The starting design was a 122-residue nanobody that sat against the helices of an Hpt domain from Eubacteriales, touching it with all three CDR loops and part of its framework. Every structure and binding outcome described here came from computation, and none from experiment.

Target sequence: MTLEQFYDTIGGDYKKTISRLSSEALVKKFVLKYADDRTCLELADAIESQDWSAAFRAAHTLKGIALNLGFDSLYTVSSELTEVLRGGRPLTDMSLWTAVDAGNANIVRAIGEIDA

Starting design: QVQLQESGGGLVQAGGSLRLSCAASGNNYRFVFMGWYRQAPGKEREFVAGIFIDGSTLYADSVKGRFTISRDNAKNTVYLQMNSLKPEDTAVYYCAVLAINYLDSGELELYWGQGTQVTVSS

In silico complex, binder last:
Amino acid sequence: MTLEQFYDTIGGDYKKTISRLSSEALVKKFVLKYADDRTCLELADAIESQDWSAAFRAAHTLKGIALNLGFDSLYTVSSELTEVLRGGRPLTDMSLWTAVDAGNANIVRAIGEIDA
Amino acid sequence: QVQLQESGGGLVQAGGSLRLSCAASGNNYRFVFMGWYRQAPGKEREFVAGIFIDGSTLYADSVKGRFTISRDNAKNTVYLQMNSLKPEDTAVYYCAVLAINYLDSGELELYWGQGTQVTVSS
Repeated sequence: MTLEQFYDTIGGDYKKTISRLSSEALVKKFVLKYADDRTCLELADAIESQDWSAAFRAAHTLKGIALNLGFDSLYTVSSELTEVLRGGRPLTDMSLWTAVDAGNANIVRAIGEIDA
Repeated sequence: QVQLQESGGGLVQAGGSLRLSCAASGNNYRFVFMGWYRQAPGKEREFVAGIFIDGSTLYADSVKGRFTISRDNAKNTVYLQMNSLKPEDTAVYYCAVLAINYLDSGELELYWGQGTQVTVSS
């Protein structure tokens, strides 16, 4: 798929991101680098071990990455998750985590389908 | 704020070489990407080459094998070695950096130099 089709698939904003970084090649390089990012794995591990401080830091980092790469759908759900975890508060409703996990999985899968 | 000091442009004959430099400065900034764009008369600004803080590089297809980018992280300085120059490389070359101010919300911003003229005669 093209980089534009990738952004459509993951619920992101291709045009805004290209405009901000002034290069499709640069955006593509950042997107490809995301597949090796461990932040969502760290978030999963923190939630599993009930380390809510670590979960907050990972969610906050993931939110920042999503903002910078124009991953609007992931940004929305990771922003909500960040707020419920703020101050190291326990996660009591797993629906936000499920949405973040699914959003990340969709992005990583879609990256593997971007034309070389 | 972020300040960029560019140098190294000029006039050169086809087949010649030039080396561009750009030093970035700014309190409380981390420069996650440094690179070069160019704009020829009547054309849109285009990406040329860039280097990430981890040392990985990116080149436009038109310059691969001829241009080499490097950076000195201690000096926050990026270098572009341009070899085998062609008349079609004639442009204003702009240093560009993506920077995060770690006192702010952390949105990446692209900062631009003033540009340096590179002219390649046939």

Numbering runs sequentially along each chain and follows no antibody scheme. The binder's F33, F52, L58 and L98 together covered a nonpolar target patch formed by L21, A25, L26 and F30. F52 also lay against target K29 and K33, and the latter lysine made a salt bridge with binder D54 and a hydrogen bond with binder S56. In the framework, Y37 hydrogen-bonded to the backbone of target L21 and touched S22, while F47 rested on target S23. In CDR3, L108 met target N68 through packing and a backbone hydrogen bond.

For the first candidate, V32Y+L98M, predicted binding improved over the start. In CDR1, V32 had made no lasting contact, and the tyrosine only grazed target T61. In CDR3, methionine kept the leucine's contact with target F30 but gave up L21. Further along that loop, I100 settled on target T61, E107 formed a salt bridge with target K63, and L108 shifted its packing from target N68 to I65. The benefit may have come from this reseating of CDR3, though neither substitution could be credited alone. Both were carried forward.

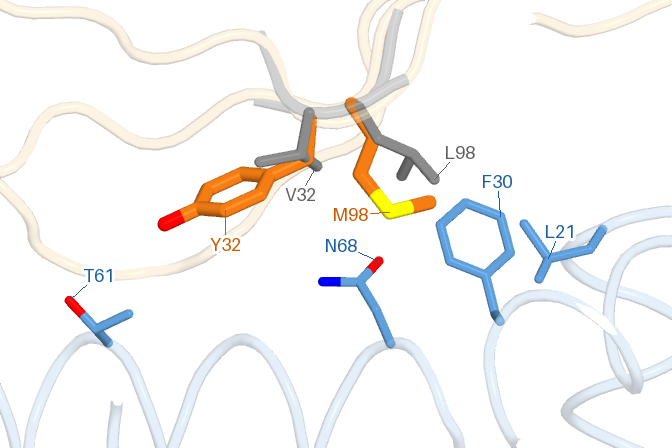
V32Y+L98M near target L21, F30, T61 and N68, with the old binder laid onto the new pose, old side chains in gray, new ones in orange and target residues in blue. The close-ups each come from a single predicted structure, whose polar contacts are dashed; the discussion ignores those that don't recur across predictions.

In the presence of S56D+S105E, modelled binding appeared enhanced over the best design so far. In CDR2, aspartate replaced the serine's hydrogen bond with salt bridges to target K29 and K33, a natural match for neighbouring positive charges. In CDR3, E105 kept a backbone hydrogen bond to target H60, adding packing against F56 and a salt bridge to R86. Either change could have supplied the gain, and the pair was kept.

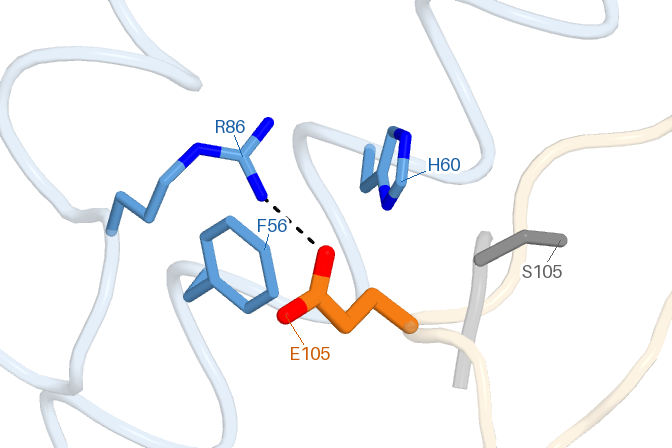
S105E beside target F56, H60 and R86.

F33L+M98Y, compared with the best design so far, was predicted to reduce affinity sharply. L33 still touched target L26 and F30, and Y98 still touched target F30 and N68, while binder E107 lost its packing on target H60. These contacts explained little of so large a decline. A poorer fit around F30, with a ring removed at one position and added at another, was one possibility.

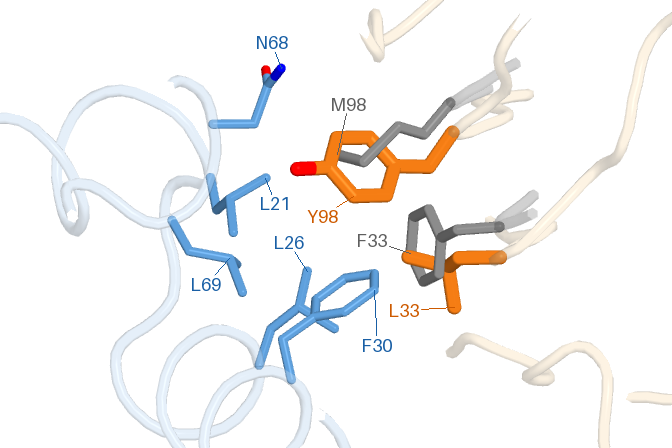
F33L+M98Y among target L21, L26, F30, N68 and L69.

Engineered into the best design so far, F33K+L108T greatly loosened predicted binding, and the complex could not be modelled with confidence. F33 had covered target L26 and F30, and L108 had lain against target G64 and I65. A charged lysine and a short, polar threonine were probably poor partners for these nonpolar surfaces.

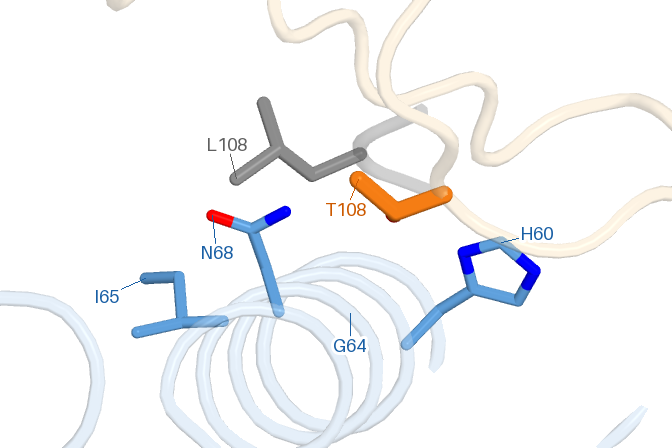
L108T with target H60, G64, I65 and N68.

Under E109Y, the interface was expected to become weaker. This CDR3 glutamate had only brushed target N68, and the tyrosine found no lasting partner, although binder L108 gained packing on N68. The contacts did not account for the loss, but this single substitution showed that a position could matter while hardly touching the target.

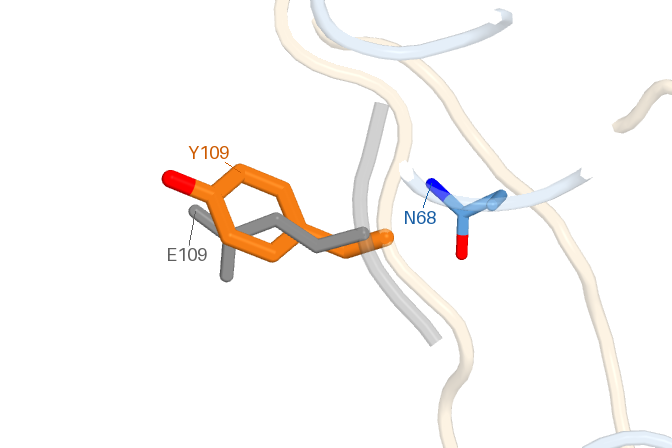
E109Y near target N68.

In the case of F52Y+D56Q, computed binding suffered badly, and no reliable placement emerged. F52 had been seated among target L26, K29, F30 and K33, where an added hydroxyl might have lacked room or a hydrogen-bond partner. Glutamine also removed the charge with which D56 had paired with both lysines.

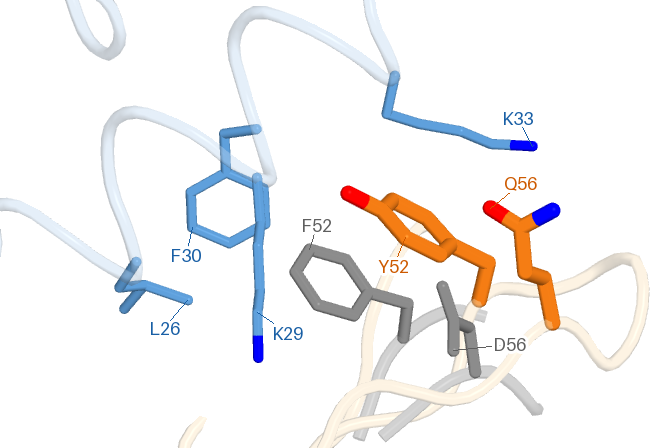
F52Y+D56Q with target L26, K29, F30 and K33.

With F52Y+D104E present, predicted binding appeared much diminished, again without a trustworthy pose. Binder D56 was intact this time, and D104 in CDR3 had held no steady contact to lose. Suspicion therefore fell on the tyrosine shared with the previous candidate, though it was never tried alone.

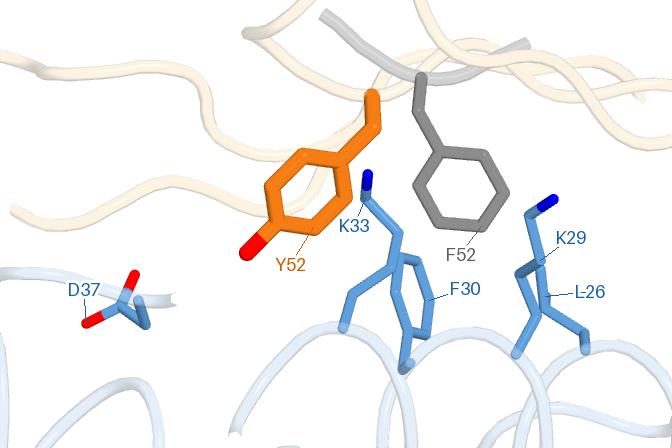
F52Y with target L26, K29, F30, K33 and D37.

L58I+D104E was predicted to leave affinity about level with the best design so far. In CDR2, isoleucine covered target A25, L26 and K29 as leucine had, and the backbone of binder T57 gained a hydrogen bond to K29. Position 104 stayed clear of the target. The candidate was not adopted, but its tolerance of D104E strengthened the case against F52Y.

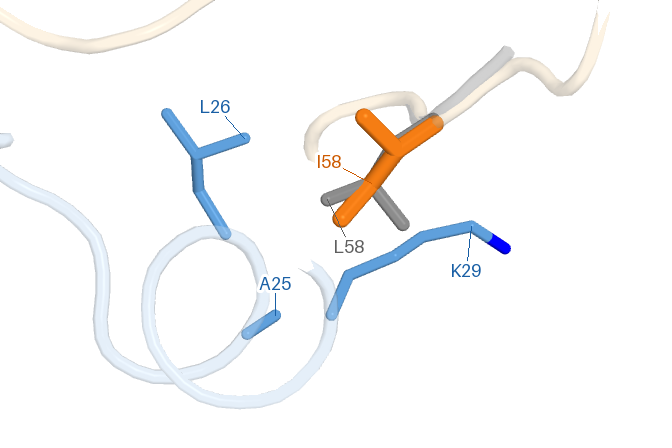
L58I beside target A25, L26 and K29.

Introduced into the best design so far, F52M+E105D loosened modelled binding. Methionine retained target K29, F30 and K33 but lost L26, suggesting that a flexible chain covered the patch less fully than a flat ring. The shorter acid at 105 kept the backbone bond to target H60 but reached neither F56 nor R86. The two costs could not be separated.

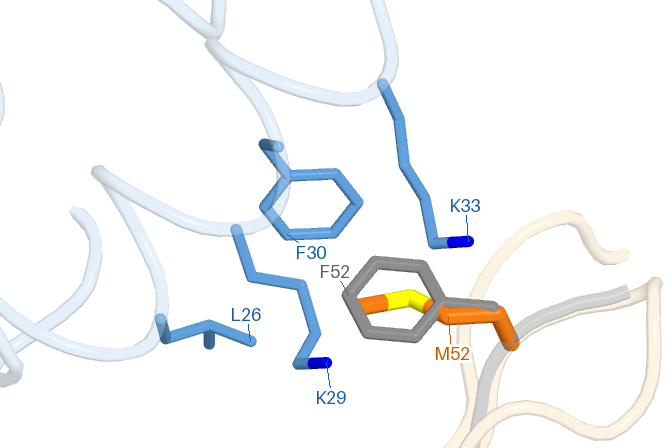
F52M with target L26, K29, F30 and K33.

Under G106L+L110Y, the predicted interface became far weaker, and the binder could not be placed with any certainty. Both CDR3 residues had made only glancing contacts, G106 with target H60 and T61, and L110 with target R20 and N68. Glycine allows close approaches and backbone shapes that leucine does not, so the loop may have been distorted, although the larger ring at 110 could also have interfered.

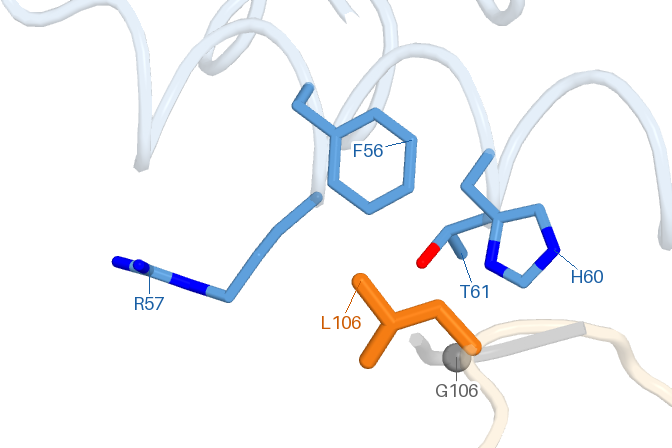
G106L with target F56, R57, H60 and T61.

As for Y32Q+F33Y, predicted binding suffered heavily. Glutamine lost the faint contact of Y32 with target D37, while Y33 still lay on target L26 and F30. Binder Y37 lost both its hydrogen bond and its packing with target L21, hinting that the CDR1 changes had disturbed the framework's seating.

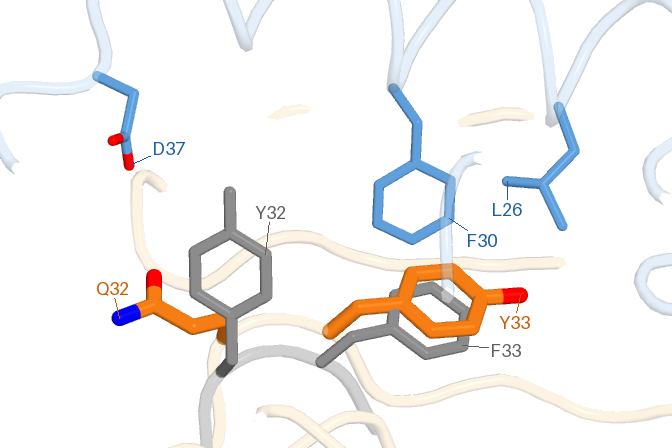
Y32Q+F33Y with target L26, F30 and D37.

In the presence of Y32H+F33Y, computed binding appeared greatly diminished. Histidine found no steady partner, and Y33 again kept target L26 and F30. Binder Y37, L58 and M98 lost packing on target L21, K29 and N68, respectively, while binder L108 gained it on N68. A hydroxyl pressed into a nonpolar patch was a plausible common cause, but both F33Y candidates had also given up Y32.

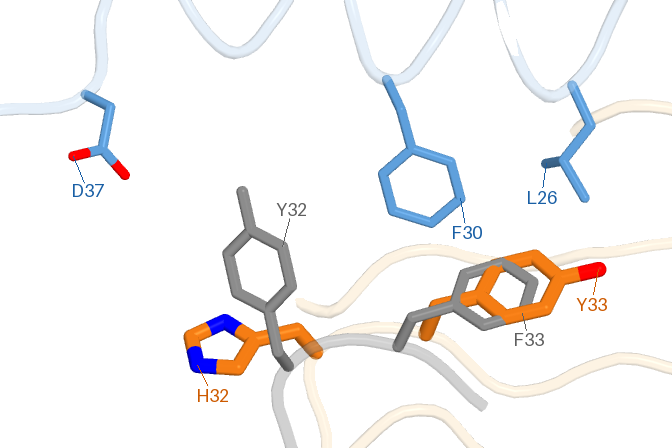
Y32H+F33Y with target L26, F30 and D37.

F52D+E105T, set against the best design so far, was predicted to reduce affinity severely. D52 formed a salt bridge with target K33 but abandoned L26, K29 and F30. T105 kept only the backbone bond to target H60, and binder D56 and E107 lost packing on target K33 and H60, respectively. Another charge pair was apparently no replacement for the ring's broad nonpolar contact.

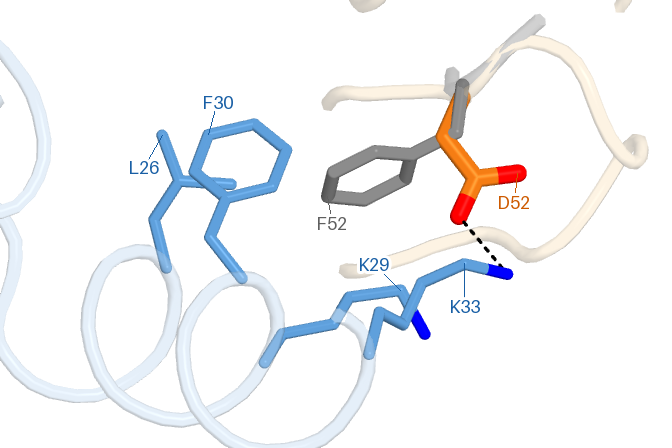
F52D with target L26, K29, F30 and K33.

Engineered into the best design so far, L103D tightened predicted binding. Neither residue at this CDR3 position made steady contact, and binder L108 lost its backbone hydrogen bond to target N68, so the contacts offered no explanation. Aspartate may simply have suited an exposed loop position better than leucine. The substitution was carried forward.

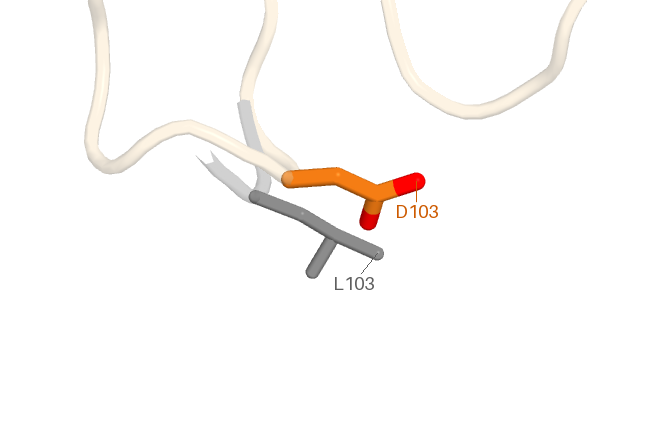
L103D, with no target residue close enough to be drawn.

Under F33I+D54E, the interface was expected to become much weaker. Isoleucine kept target F30 but lost L26, and binder Y32 gained packing on F30. E54 preserved the salt bridge to target K33 and added packing against it. Because that charge pair survived, the missing ring at binder position 33 seemed the likelier cause.

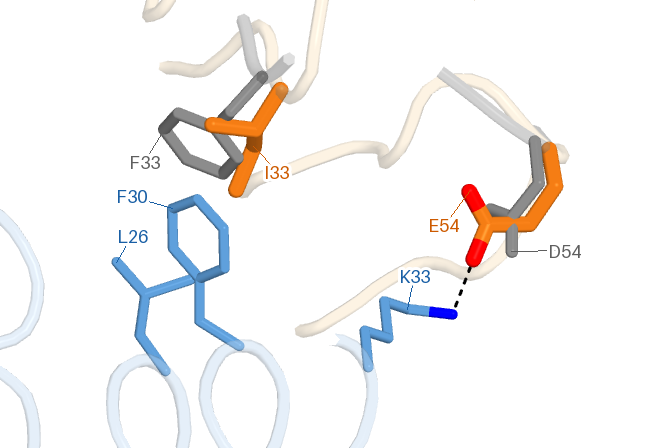
F33I+D54E with target L26, F30 and K33.

With F33W+D54Q, modelled binding suffered greatly. Tryptophan still covered target L26 and F30, but neutral Q54 lost the salt bridge and only skimmed target K33. A salt bridge from binder E105 to target R86 and the backbone bond from binder L108 to target N68 reappeared without rescuing the candidate. The lost charge, the bulkier ring or both could have been responsible.

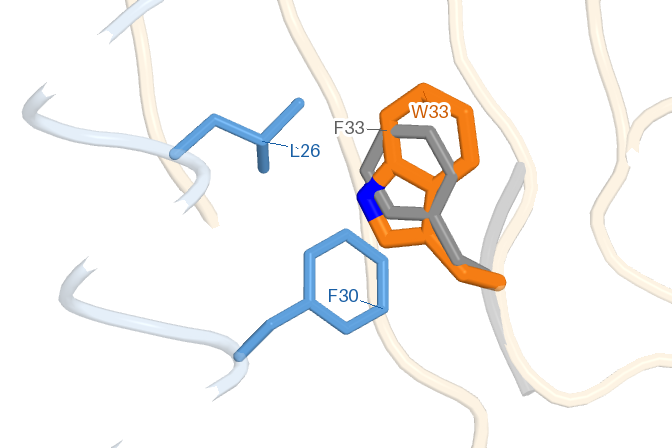
F33W beside target L26 and F30.

In the presence of Y102R+E105S, predicted binding appeared enhanced. In CDR3, Y102 had lacked a steady partner, and the arginine just reached target R57. Serine gave up the glutamate's packing on target F56 but kept the backbone bond to H60, while binder Y32 gained packing on target F30. These modest changes did not clearly explain the gain, though they suggested that the glutamate side chain was dispensable. Both substitutions were kept.

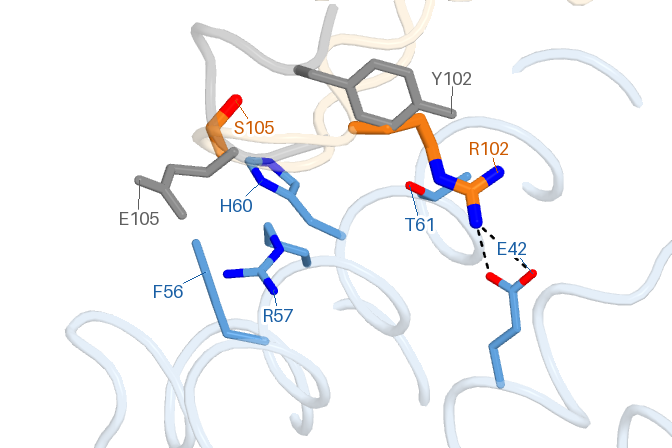
Y102R+E105S with target E42, F56, R57, H60 and T61.

S105E+E109Y, compared with the best design so far, was predicted to reduce affinity. E105 regained target F56 and R86 alongside its backbone bond to H60. Y109 brushed target N68, where the glutamate had made no steady contact, and binder Y32 lost target F30. E109Y had already been unfavourable alone and was the stronger suspect, and the added contacts at 105 did not prevent the decline.

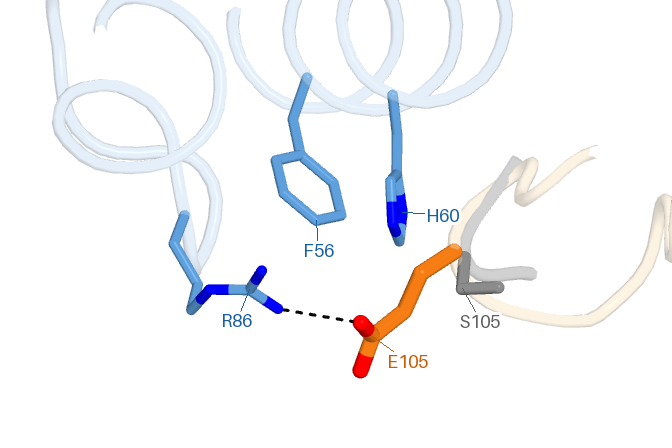
S105E with target F56, H60 and R86.

The best design overall carried V32Y+S56D+L98M+Y102R+L103D, with position 105 back at its original serine. It was predicted to bind far better than the start, and its interface was modelled with confidence.

Final design: QVQLQESGGGLVQAGGSLRLSCAASGNNYRFYFMGWYRQAPGKEREFVAGIFIDGDTLYADSVKGRFTISRDNAKNTVYLQMNSLKPEDTAVYYCAVMAINRDDSGELELYWGQGTQVTVSS

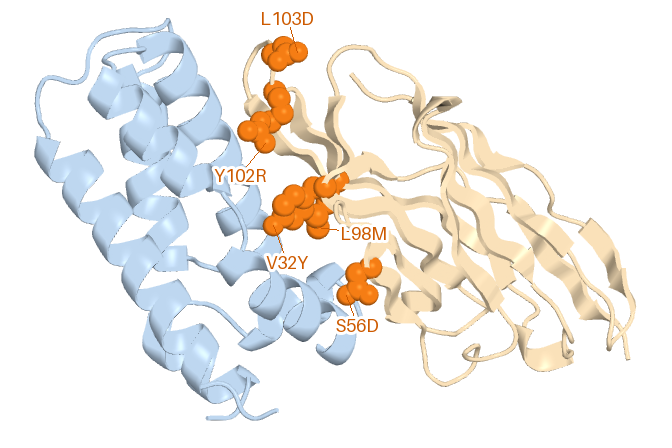
The whole final complex, with the target in pale blue, the binder in pale orange and the side chains that differ from the start as orange spheres.

Above all, the predictions favoured phenylalanine at binder positions 33 and 52, covering target L26 and F30. Every candidate that replaced either fared worse, even with another aromatic residue, although each also carried a second substitution. Around this core they favoured Y32 and M98 against target F30, leucine or isoleucine at 58, and acidic side chains at 54 and 56, both facing target K33 and the latter also K29. Framework Y37 and F47, never varied, supported the interface along target L21 to L26.

CDR3 met target H60, T61 and G64 through packing by I100, E107 and L108 and through backbone hydrogen bonds from S105 and G106, where small residues sufficed. Aspartate was preferred to leucine at 103 despite making no steady contact. The predictions argued against tyrosine at 109 and, less directly, against added bulk at 106 and 110, a polar residue at 108, or neutralising the CDR2 acids. Most consistently, they disfavoured candidates that brought a hydroxyl, a charge or a different shape to either core phenylalanine.